This nanobody covers a mixed surface on its target, an EthD domain-containing protein from the fungus Auriculariales sp. MPI-PUGE-AT-0066. Much of that surface is nonpolar: F7, F79, L83, I86, P87, P94 and A96, with P75 at one edge. Charged residues sit among them, with E76, D80 and D91 negative and K81 and K93 positive. The structures and binding outcomes described here are all computed; none is an experimental measurement. Binder residues are numbered sequentially along the chain shown.

Target sequence: MPHVAYFVYPNTPGARFDIEYYNTTHFQLLESHWKHLGLESWSVTSFAGDASAPYVAMGTIVWKDEQSAKIAMTPENGFDKILGDIPNYTDIKPIAFAGPQTARSA

Starting binder sequence: QVQLVESGGGLVQAGGSLRLSCAASGFTSDFYNMYWYRQAPGKEREWVAAIDFLLGRTEYADSVKGRFTISRDNAKNTVYLQMNSLKPEDTAVYYCYVYYRGEYWGQGTQVTVSA

The two are predicted to dock like this:
Amino acid sequence: MPHVAYFVYPNTPGARFDIEYYNTTHFQLLESHWKHLGLESWSVTSFAGDASAPYVAMGTIVWKDEQSAKIAMTPENGFDKILGDIPNYTDIKPIAFAGPQTARSA
Amino acid sequence: QVQLVESGGGLVQAGGSLRLSCAASGFTSDFYNMYWYRQAPGKEREWVAAIDFLLGRTEYADSVKGRFTISRDNAKNTVYLQMNSLKPEDTAVYYCYVYYRGEYWGQGTQVTVSA
Repeated sequence: MPHVAYFVYPNTPGARFDIEYYNTTHFQLLESHWKHLGLESWSVTSFAGDASAPYVAMGTIVWKDEQSAKIAMTPENGFDKILGDIPNYTDIKPIAFAGPQTARSA
Repeated sequence: QVQLVESGGGLVQAGGSLRLSCAASGFTSDFYNMYWYRQAPGKEREWVAAIDFLLGRTEYADSVKGRFTISRDNAKNTVYLQMNSLKPEDTAVYYCYVYYRGEYWGQGTQVTVSA
């Protein structure tokens, strides 16, 4: 069963969020560590066009299963380096959560 | 500059308990995981426990599962290791560790478990 993690960045007025760095450099770093560890897909959604939205952006990461996600999110597989890259695009602390993807359309 | 300071080590009889603390300072954010490692005389340093900052997940080496509990107080930037049912094999210097744009190790705290 696919395992999905979400990283949402609260909409903090005046806070920096470099979406171009996030979309490209940050996720290239992530892929360089995780692409061979059951990573199936990722996506970024921007909410910057809606000043009333509770979040400015969201990253979504899909692994083949929960065990793949557990293995990827370890120091030997670059997790701490990926976390350390956050200040290069934002000072906003992300809120994270994850779970099994129990349904999806084709 | 980043500092990690361990405390709470000491001498304890087998079957006893100790609680280690690691105080972190000098970090510009709390976007980092925290770890405990240990090193017995003549052996390589080995991983013991981890707690991540995003999901609050805890992980343990098989040798300590069910006996050790890691926890974190983000307001105090402090991680704890509650060690129960201690065995002589747990005798080691215990280090806290963080990777945050580089590796940071505490100076270590000695735990000695007597038979």

In the starting design, the binder's CDR1 lies near the target's I86, D80 and K93. Its CDR2 reaches the nonpolar patch around F7, F79 and L83, and its CDR3 lies near K81, G84 and P87.

Problem: The first mutant carries F31M in CDR1. The binder's F31 lies against the target's I86, I92 and K93. What happens when this aromatic ring becomes a flexible, unbranched side chain?

Solution: The edit is favored by the calculation, and M31 enters the current lead. The new side chain keeps I86 and K93, gives up I92, and adds P87 and D91. Methionine stays nonpolar while bending more freely than phenylalanine, which may help it follow this uneven surface.

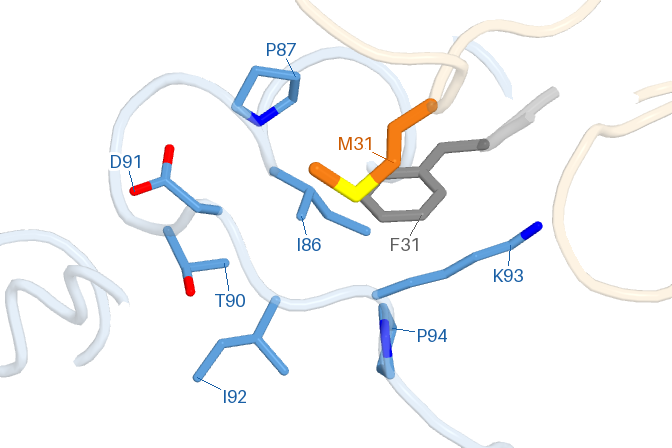
Close-up of F31M, with the old side chain in gray, the new one in orange, and target residues including I86, P87 and K93 in blue. Throughout, dashed lines are the polar contacts of just the one model drawn; the text counts only contacts that most of the models share.

Problem: The next mutant combines L54I in CDR2 with Y100K in CDR3. L54 sits among the target's F7, L83, K93, P94 and A96, while Y100 rests on P87. Can the binder accept a reshaped nonpolar side chain and a new positive charge together?

Solution: The pair is strongly disfavored by the calculation, so the lead keeps L54 and Y100. The model places neither new side chain with confidence. Lysine gives up an aromatic ring beside P87, a plausible cost, but the two edits cannot be judged separately.

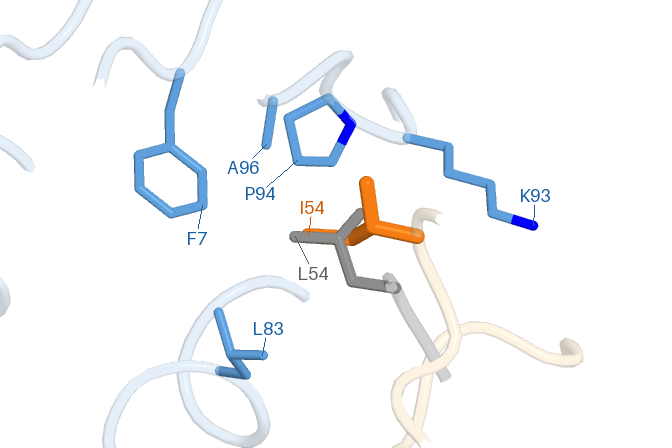
Close-up of L54I, with the target's F7, L83, K93, P94 and A96.

Problem: Now R57W in CDR2 is paired with Y99L in CDR3. R57 only grazes the target's M73, and Y99 lies against K81. Does moving an aromatic ring from one position to the other help?

Solution: This mutant underperforms in silico, and neither edit is kept. W57 reaches P75, but L99 has only a marginal contact with G84. M31 also loses P87, and L54 loses A96. The contact gained at P75 may not repay those losses, though the contacts do not show which edit matters more.

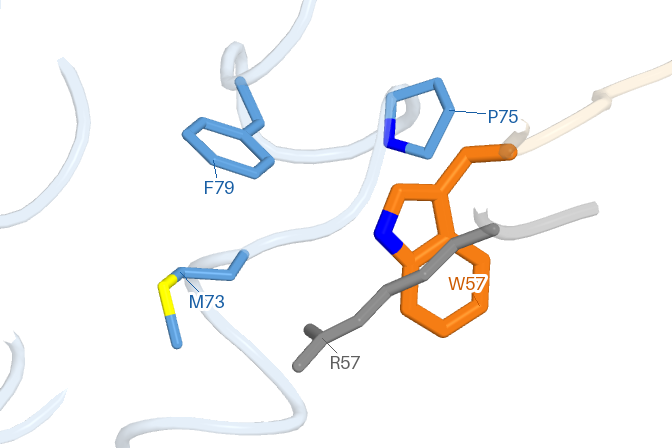
Close-up of R57W, with the target's M73, P75 and F79.

Problem: Two CDR1 edits come next, M31F and N33V. M31 touches the target's I86, P87, D91 and K93, while N33 sits against D80. How does the binder fare with phenylalanine back at 31 and a nonpolar side chain at 33?

Solution: By the model, this mutant is about as likely to bind as the current lead, which stays unchanged. F31 has no lasting contact, whereas V33 holds D80 and adds L83. Y32 picks up L83, I86 and K93, but Y35 loses its hydrogen bond to D80 and F53 loses L83 and K93. Gains and losses may roughly cancel.

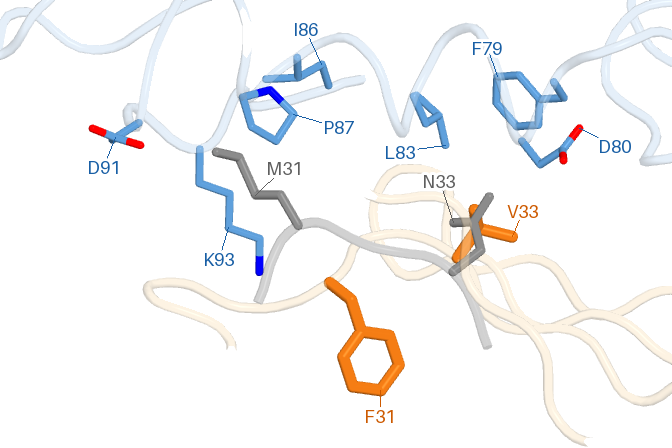
Close-up of M31F and N33V, with target residues including F79, D80, L83 and K93.

Problem: M31S tests the same CDR1 position alone. The lead's M31 still touches the target's I86, P87, D91 and K93. What does a small, polar side chain do here?

Solution: The edit is predicted to diminish binding by a large margin, and M31 stays. The model finds no reliable placement for S31. Serine is probably too short and too polar to replace methionine's nonpolar contacts.

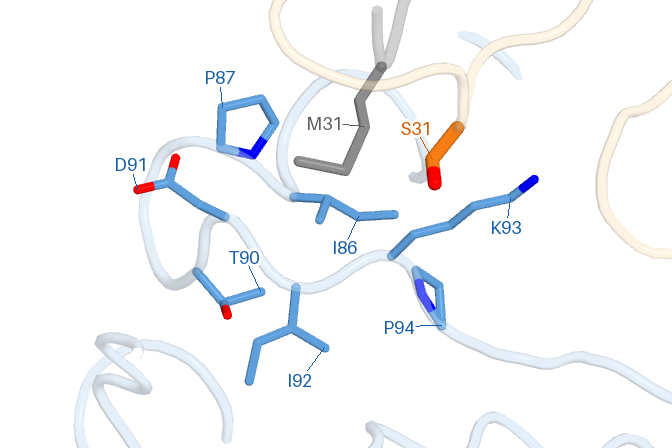
Close-up of M31S, with target residues including I86, P87, D91 and K93.

Problem: In CDR3, Y100F removes only a hydroxyl group. Y100 lies against the target's P87. Is the aromatic ring enough by itself?

Solution: The mutant is less likely to bind, by the model, so tyrosine remains. F100 still touches P87, so the listed contacts do not explain the drop. The lost hydroxyl may matter in a way they do not show.

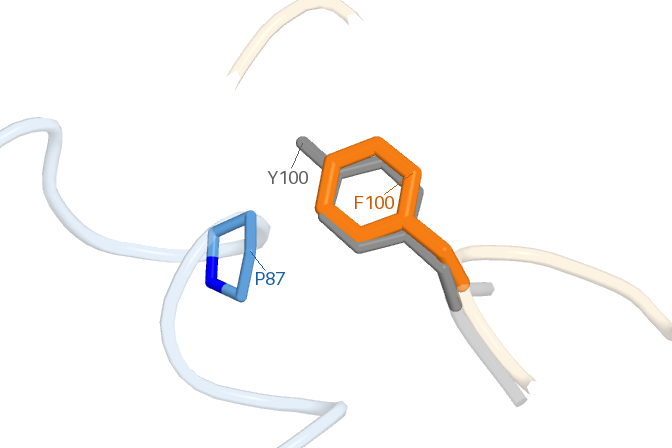
Close-up of Y100F, with the target's P87.

Problem: This mutant joins N33H in CDR1 to L54Y in CDR2. N33 touches the target's D80, and L54 sits among F7, L83, K93, P94 and A96. Can both positions take a larger ring?

Solution: The calculation strongly disfavors the combination, and the lead does not change. Neither H33 nor Y54 is placed with confidence. Tyrosine is bulkier and more polar than leucine, so it may fit the nonpolar patch poorly, but H33 could share the blame.

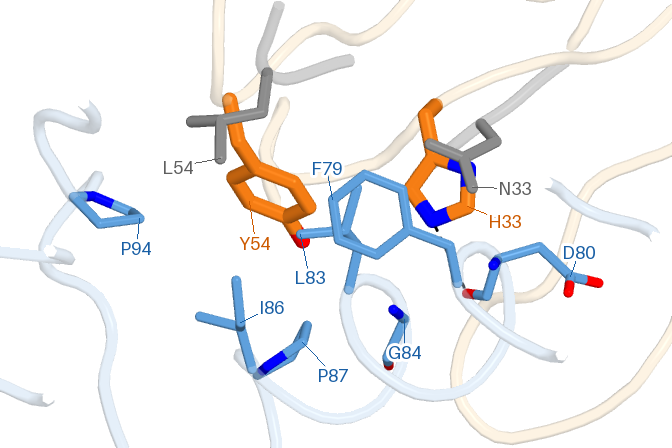
Close-up of N33H and L54Y, with target residues including F79, D80, L83 and P94.

Problem: R101Y replaces a positive CDR3 side chain with an aromatic one. R101 hydrogen-bonds to the target's N88. Can tyrosine take over?

Solution: It underperforms in silico, and R101 stays. The model gives Y101 no dependable position, and the bond to N88 is gone. Losing arginine's charge and hydrogen-bonding capacity is a likely cost.

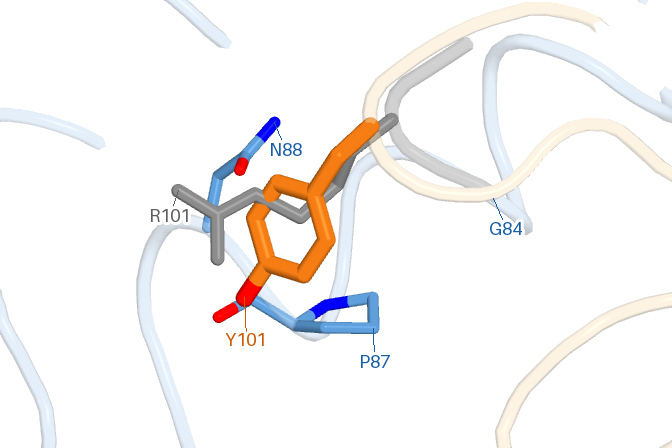
Close-up of R101Y, with the target's G84, P87 and N88.

Problem: S29H enlarges a CDR1 residue that has no lasting contact with the target. P87 and the negative D91 lie nearby. What does a histidine do here?

Solution: The edit is predicted to diminish binding, so S29 is retained. Yet H29 touches P87 and D91 and hydrogen-bonds to D91. Elsewhere, M31 loses P87 and Y35 loses its hydrogen bond to D80. The new contacts may come at the expense of established ones.

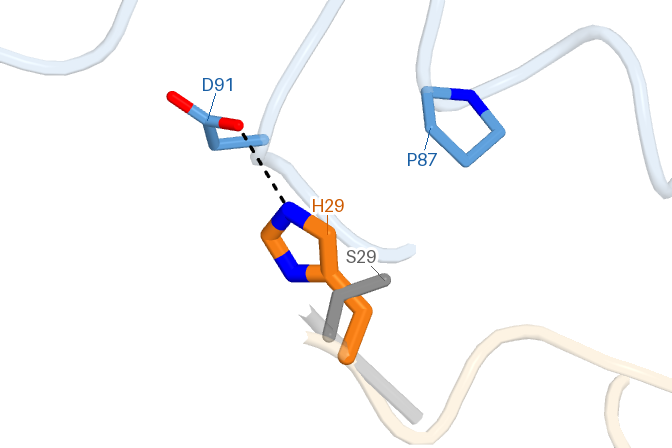
Close-up of S29H, with the target's P87 and D91.

Problem: Y100L returns to the CDR3 tyrosine that rests on the target's P87. This time the ring goes, but the side chain stays nonpolar. Is that sufficient?

Solution: The calculation disfavors this mutant, and Y100 holds its place. L100 has no confident placement in the model. Leucine lacks both the ring and the hydroxyl, and either loss could contribute.

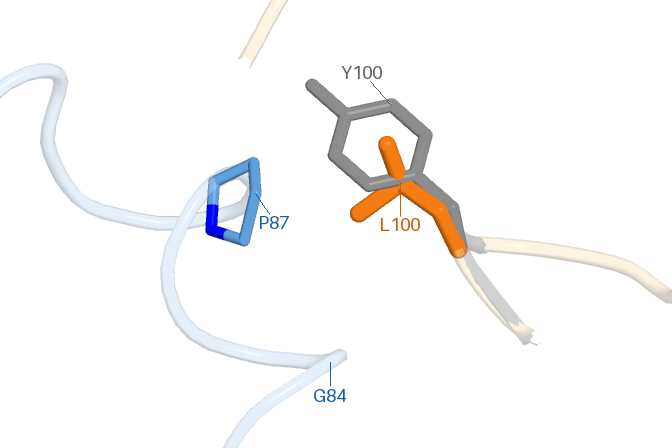
Close-up of Y100L, with the target's G84 and P87.

Problem: Two CDR2 edits arrive together, F53Y and R57K. F53 touches the target's L83 and K93, while R57 just grazes M73. What do an added hydroxyl and a different positive side chain do?

Solution: The pair outperforms the current lead in silico, so Y53 and K57 both carry forward. Y53 keeps L83 and K93 and gains a hydrogen bond to the backbone of L83. K57 hydrogen-bonds to the backbone of M73 and touches F79. These polar additions plausibly help, but the edits' shares remain unknown.

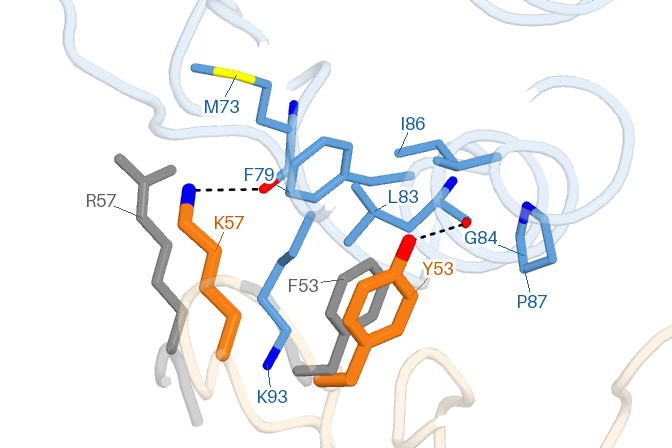
Close-up of F53Y and R57K, with target residues including M73, F79, L83 and K93.

Problem: Four edits combine here: M31I, L54D, K57R and Y100F. In the lead, M31 touches the target's I86, P87, D91, I92 and K93; L54 touches F7, L83, K93 and P94. K57 bonds to the backbone of M73 and touches F79, and Y100 meets P87. How does the set perform?

Solution: The mutant is much less likely to bind, by the model, and none of the edits is adopted. The binder shifts on the target. I31 keeps only I86, D91 and K93, D54 has no lasting contact, R57 has marginal ones, and F100 still meets P87. A negative charge at 54 probably suits the nonpolar patch badly, but four simultaneous edits prevent a firm assignment.

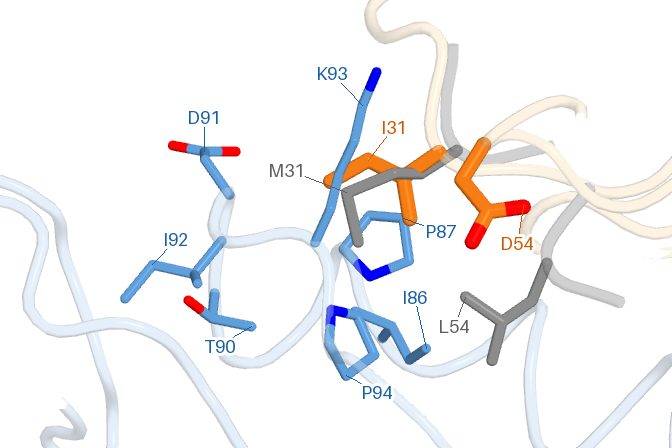
Close-up of M31I and L54D, with target residues including I86, D91, K93 and P94.

Problem: M31F is tried again, now with Y53A in CDR2. M31 has the same five target neighbors as before, while Y53 touches L83 and K93 and bonds to the backbone of L83. What if that tyrosine is cut back to a methyl group?

Solution: The pair is strongly disfavored by the calculation, leaving M31 and Y53 in the lead. Neither replacement is placed reliably. Alanine cannot supply tyrosine's ring or hydroxyl, a probable loss, although M31F may contribute too.

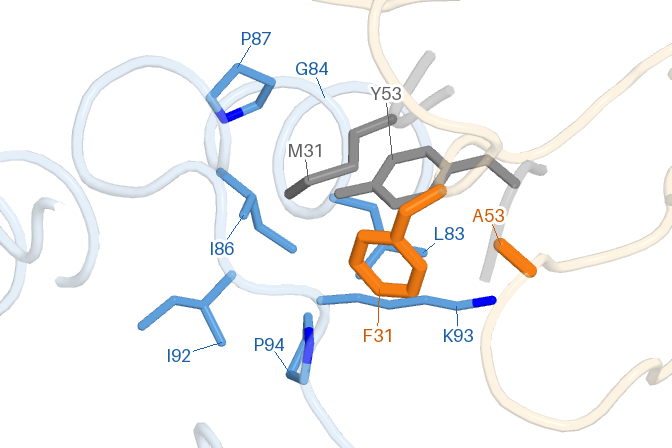
Close-up of M31F and Y53A, with target residues including L83, I86, P87 and K93.

Problem: This mutant spans three regions with Y35S, L55K, E59W and R101K. Y35 touches and hydrogen-bonds to the target's D80, and L55 touches F79. E59 meets P75 but sits near the like-charged E76. R101 bonds to the backbone of P87 but lies near the like-charged R16. What does the full exchange do?

Solution: Together the edits are predicted to boost binding, and all four join the lead. S35 has only a marginal contact with D80, while K55 bonds to the backbone of A96. W59 covers T74, P75 and F79, and K101 touches P87 and N88 and pairs backbone to backbone with G84. Replacing E59 removes a likely repulsion from E76, but no single edit can claim the gain.

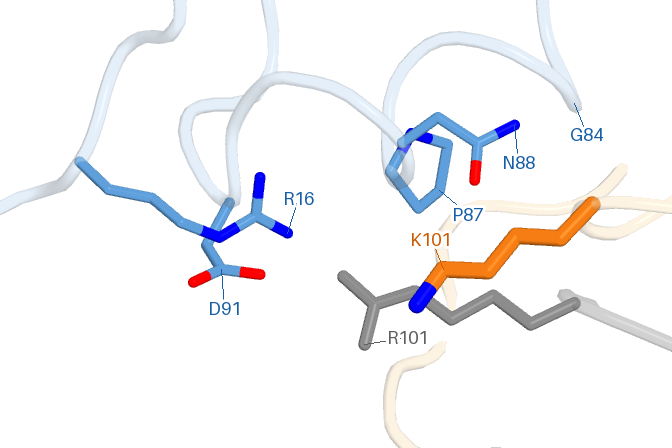
Close-up of R101K, with target residues including R16, G84, P87 and N88.

Problem: N33M puts a longer, nonpolar side chain in CDR1. N33 touches the target's D80, close to F79 and P75. Does the change suit this spot?

Solution: The edit is favored by the calculation, and M33 becomes part of the lead. It keeps D80 and adds P75 and F79, S29 gains P87 and D91, and Y32 gains L83. Against that, D30 loses its salt bridge with K93, and M31 loses I86 and D91. Methionine's greater nonpolar reach is a likely advantage.

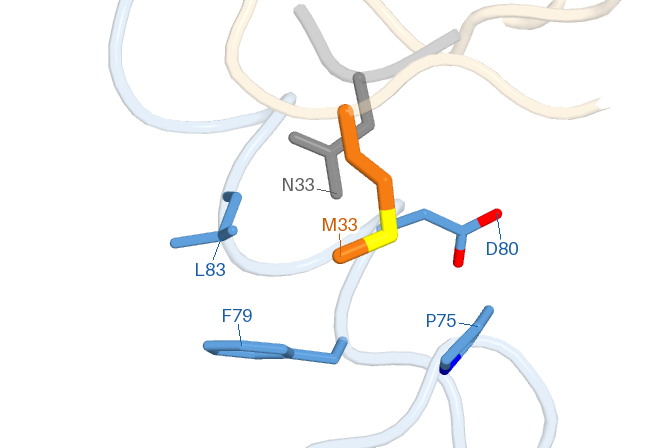
Close-up of N33M, with the target's P75, F79, D80 and L83.

Problem: K101L keeps a fairly long side chain in CDR3 but removes its charge. K101 touches the target's P87 and N88 and pairs through its backbone with G84. Is the charge dispensable?

Solution: The mutant underperforms in silico, so K101 stays. L101 retains all those contacts, though S29 loses P87. The contacts at 101 do not account for the result; the missing positive charge may.

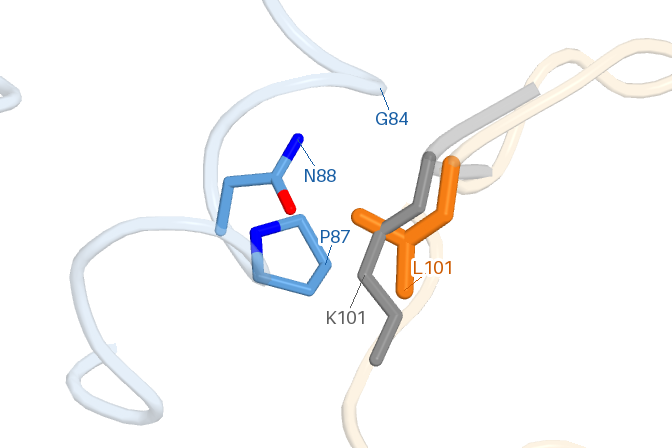
Close-up of K101L, with the target's G84, P87 and N88.

The overall best is therefore the lead with M33. Against the starting design it is strongly favored by the calculation, and its interface is modelled with confidence.

Final binder sequence: QVQLVESGGGLVQAGGSLRLSCAASGFTSDMYMMSWYRQAPGKEREWVAAIDYLKGKTWYADSVKGRFTISRDNAKNTVYLQMNSLKPEDTAVYYCYVYYKGEYWGQGTQVTVSA

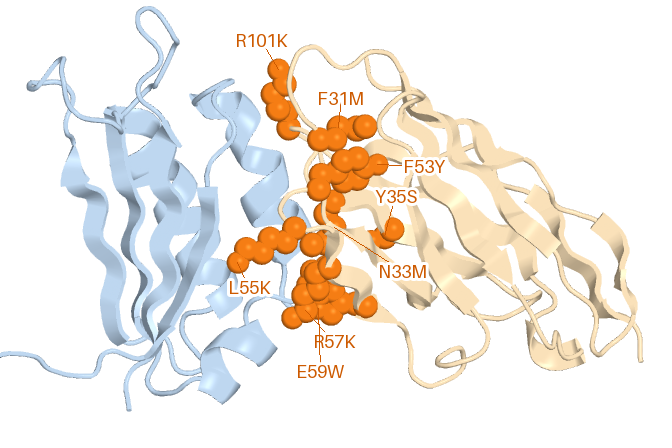
The whole final complex, with the target in pale blue, the binder in pale orange, and side chains that differ from the start as orange spheres.

What does this target want from a binder? The predictions favor a nonpolar center framed by selected polar contacts. At 54, leucine serves the patch near L83; isoleucine, tyrosine and aspartate all appear only in strongly disfavored combinations, so their individual effects stay uncertain. At 33, methionine reaches P75 and F79. At 31, methionine is favored over the original phenylalanine and serine is a poor choice, though M31 has no listed contact in the final interface.

Tyrosine is the safest choice at 100, since both phenylalanine and leucine are disfavored there alone. Position 101 appears to need a positive side chain near P87 and N88. Y53, K55 and W59 add backbone bonds or broad nonpolar contact, but each arrives with other edits, so its own value is unproven. The predictions advise against small polar side chains at 31, loss of charge at 101, and trading established contacts for a new one, as S29H seems to do.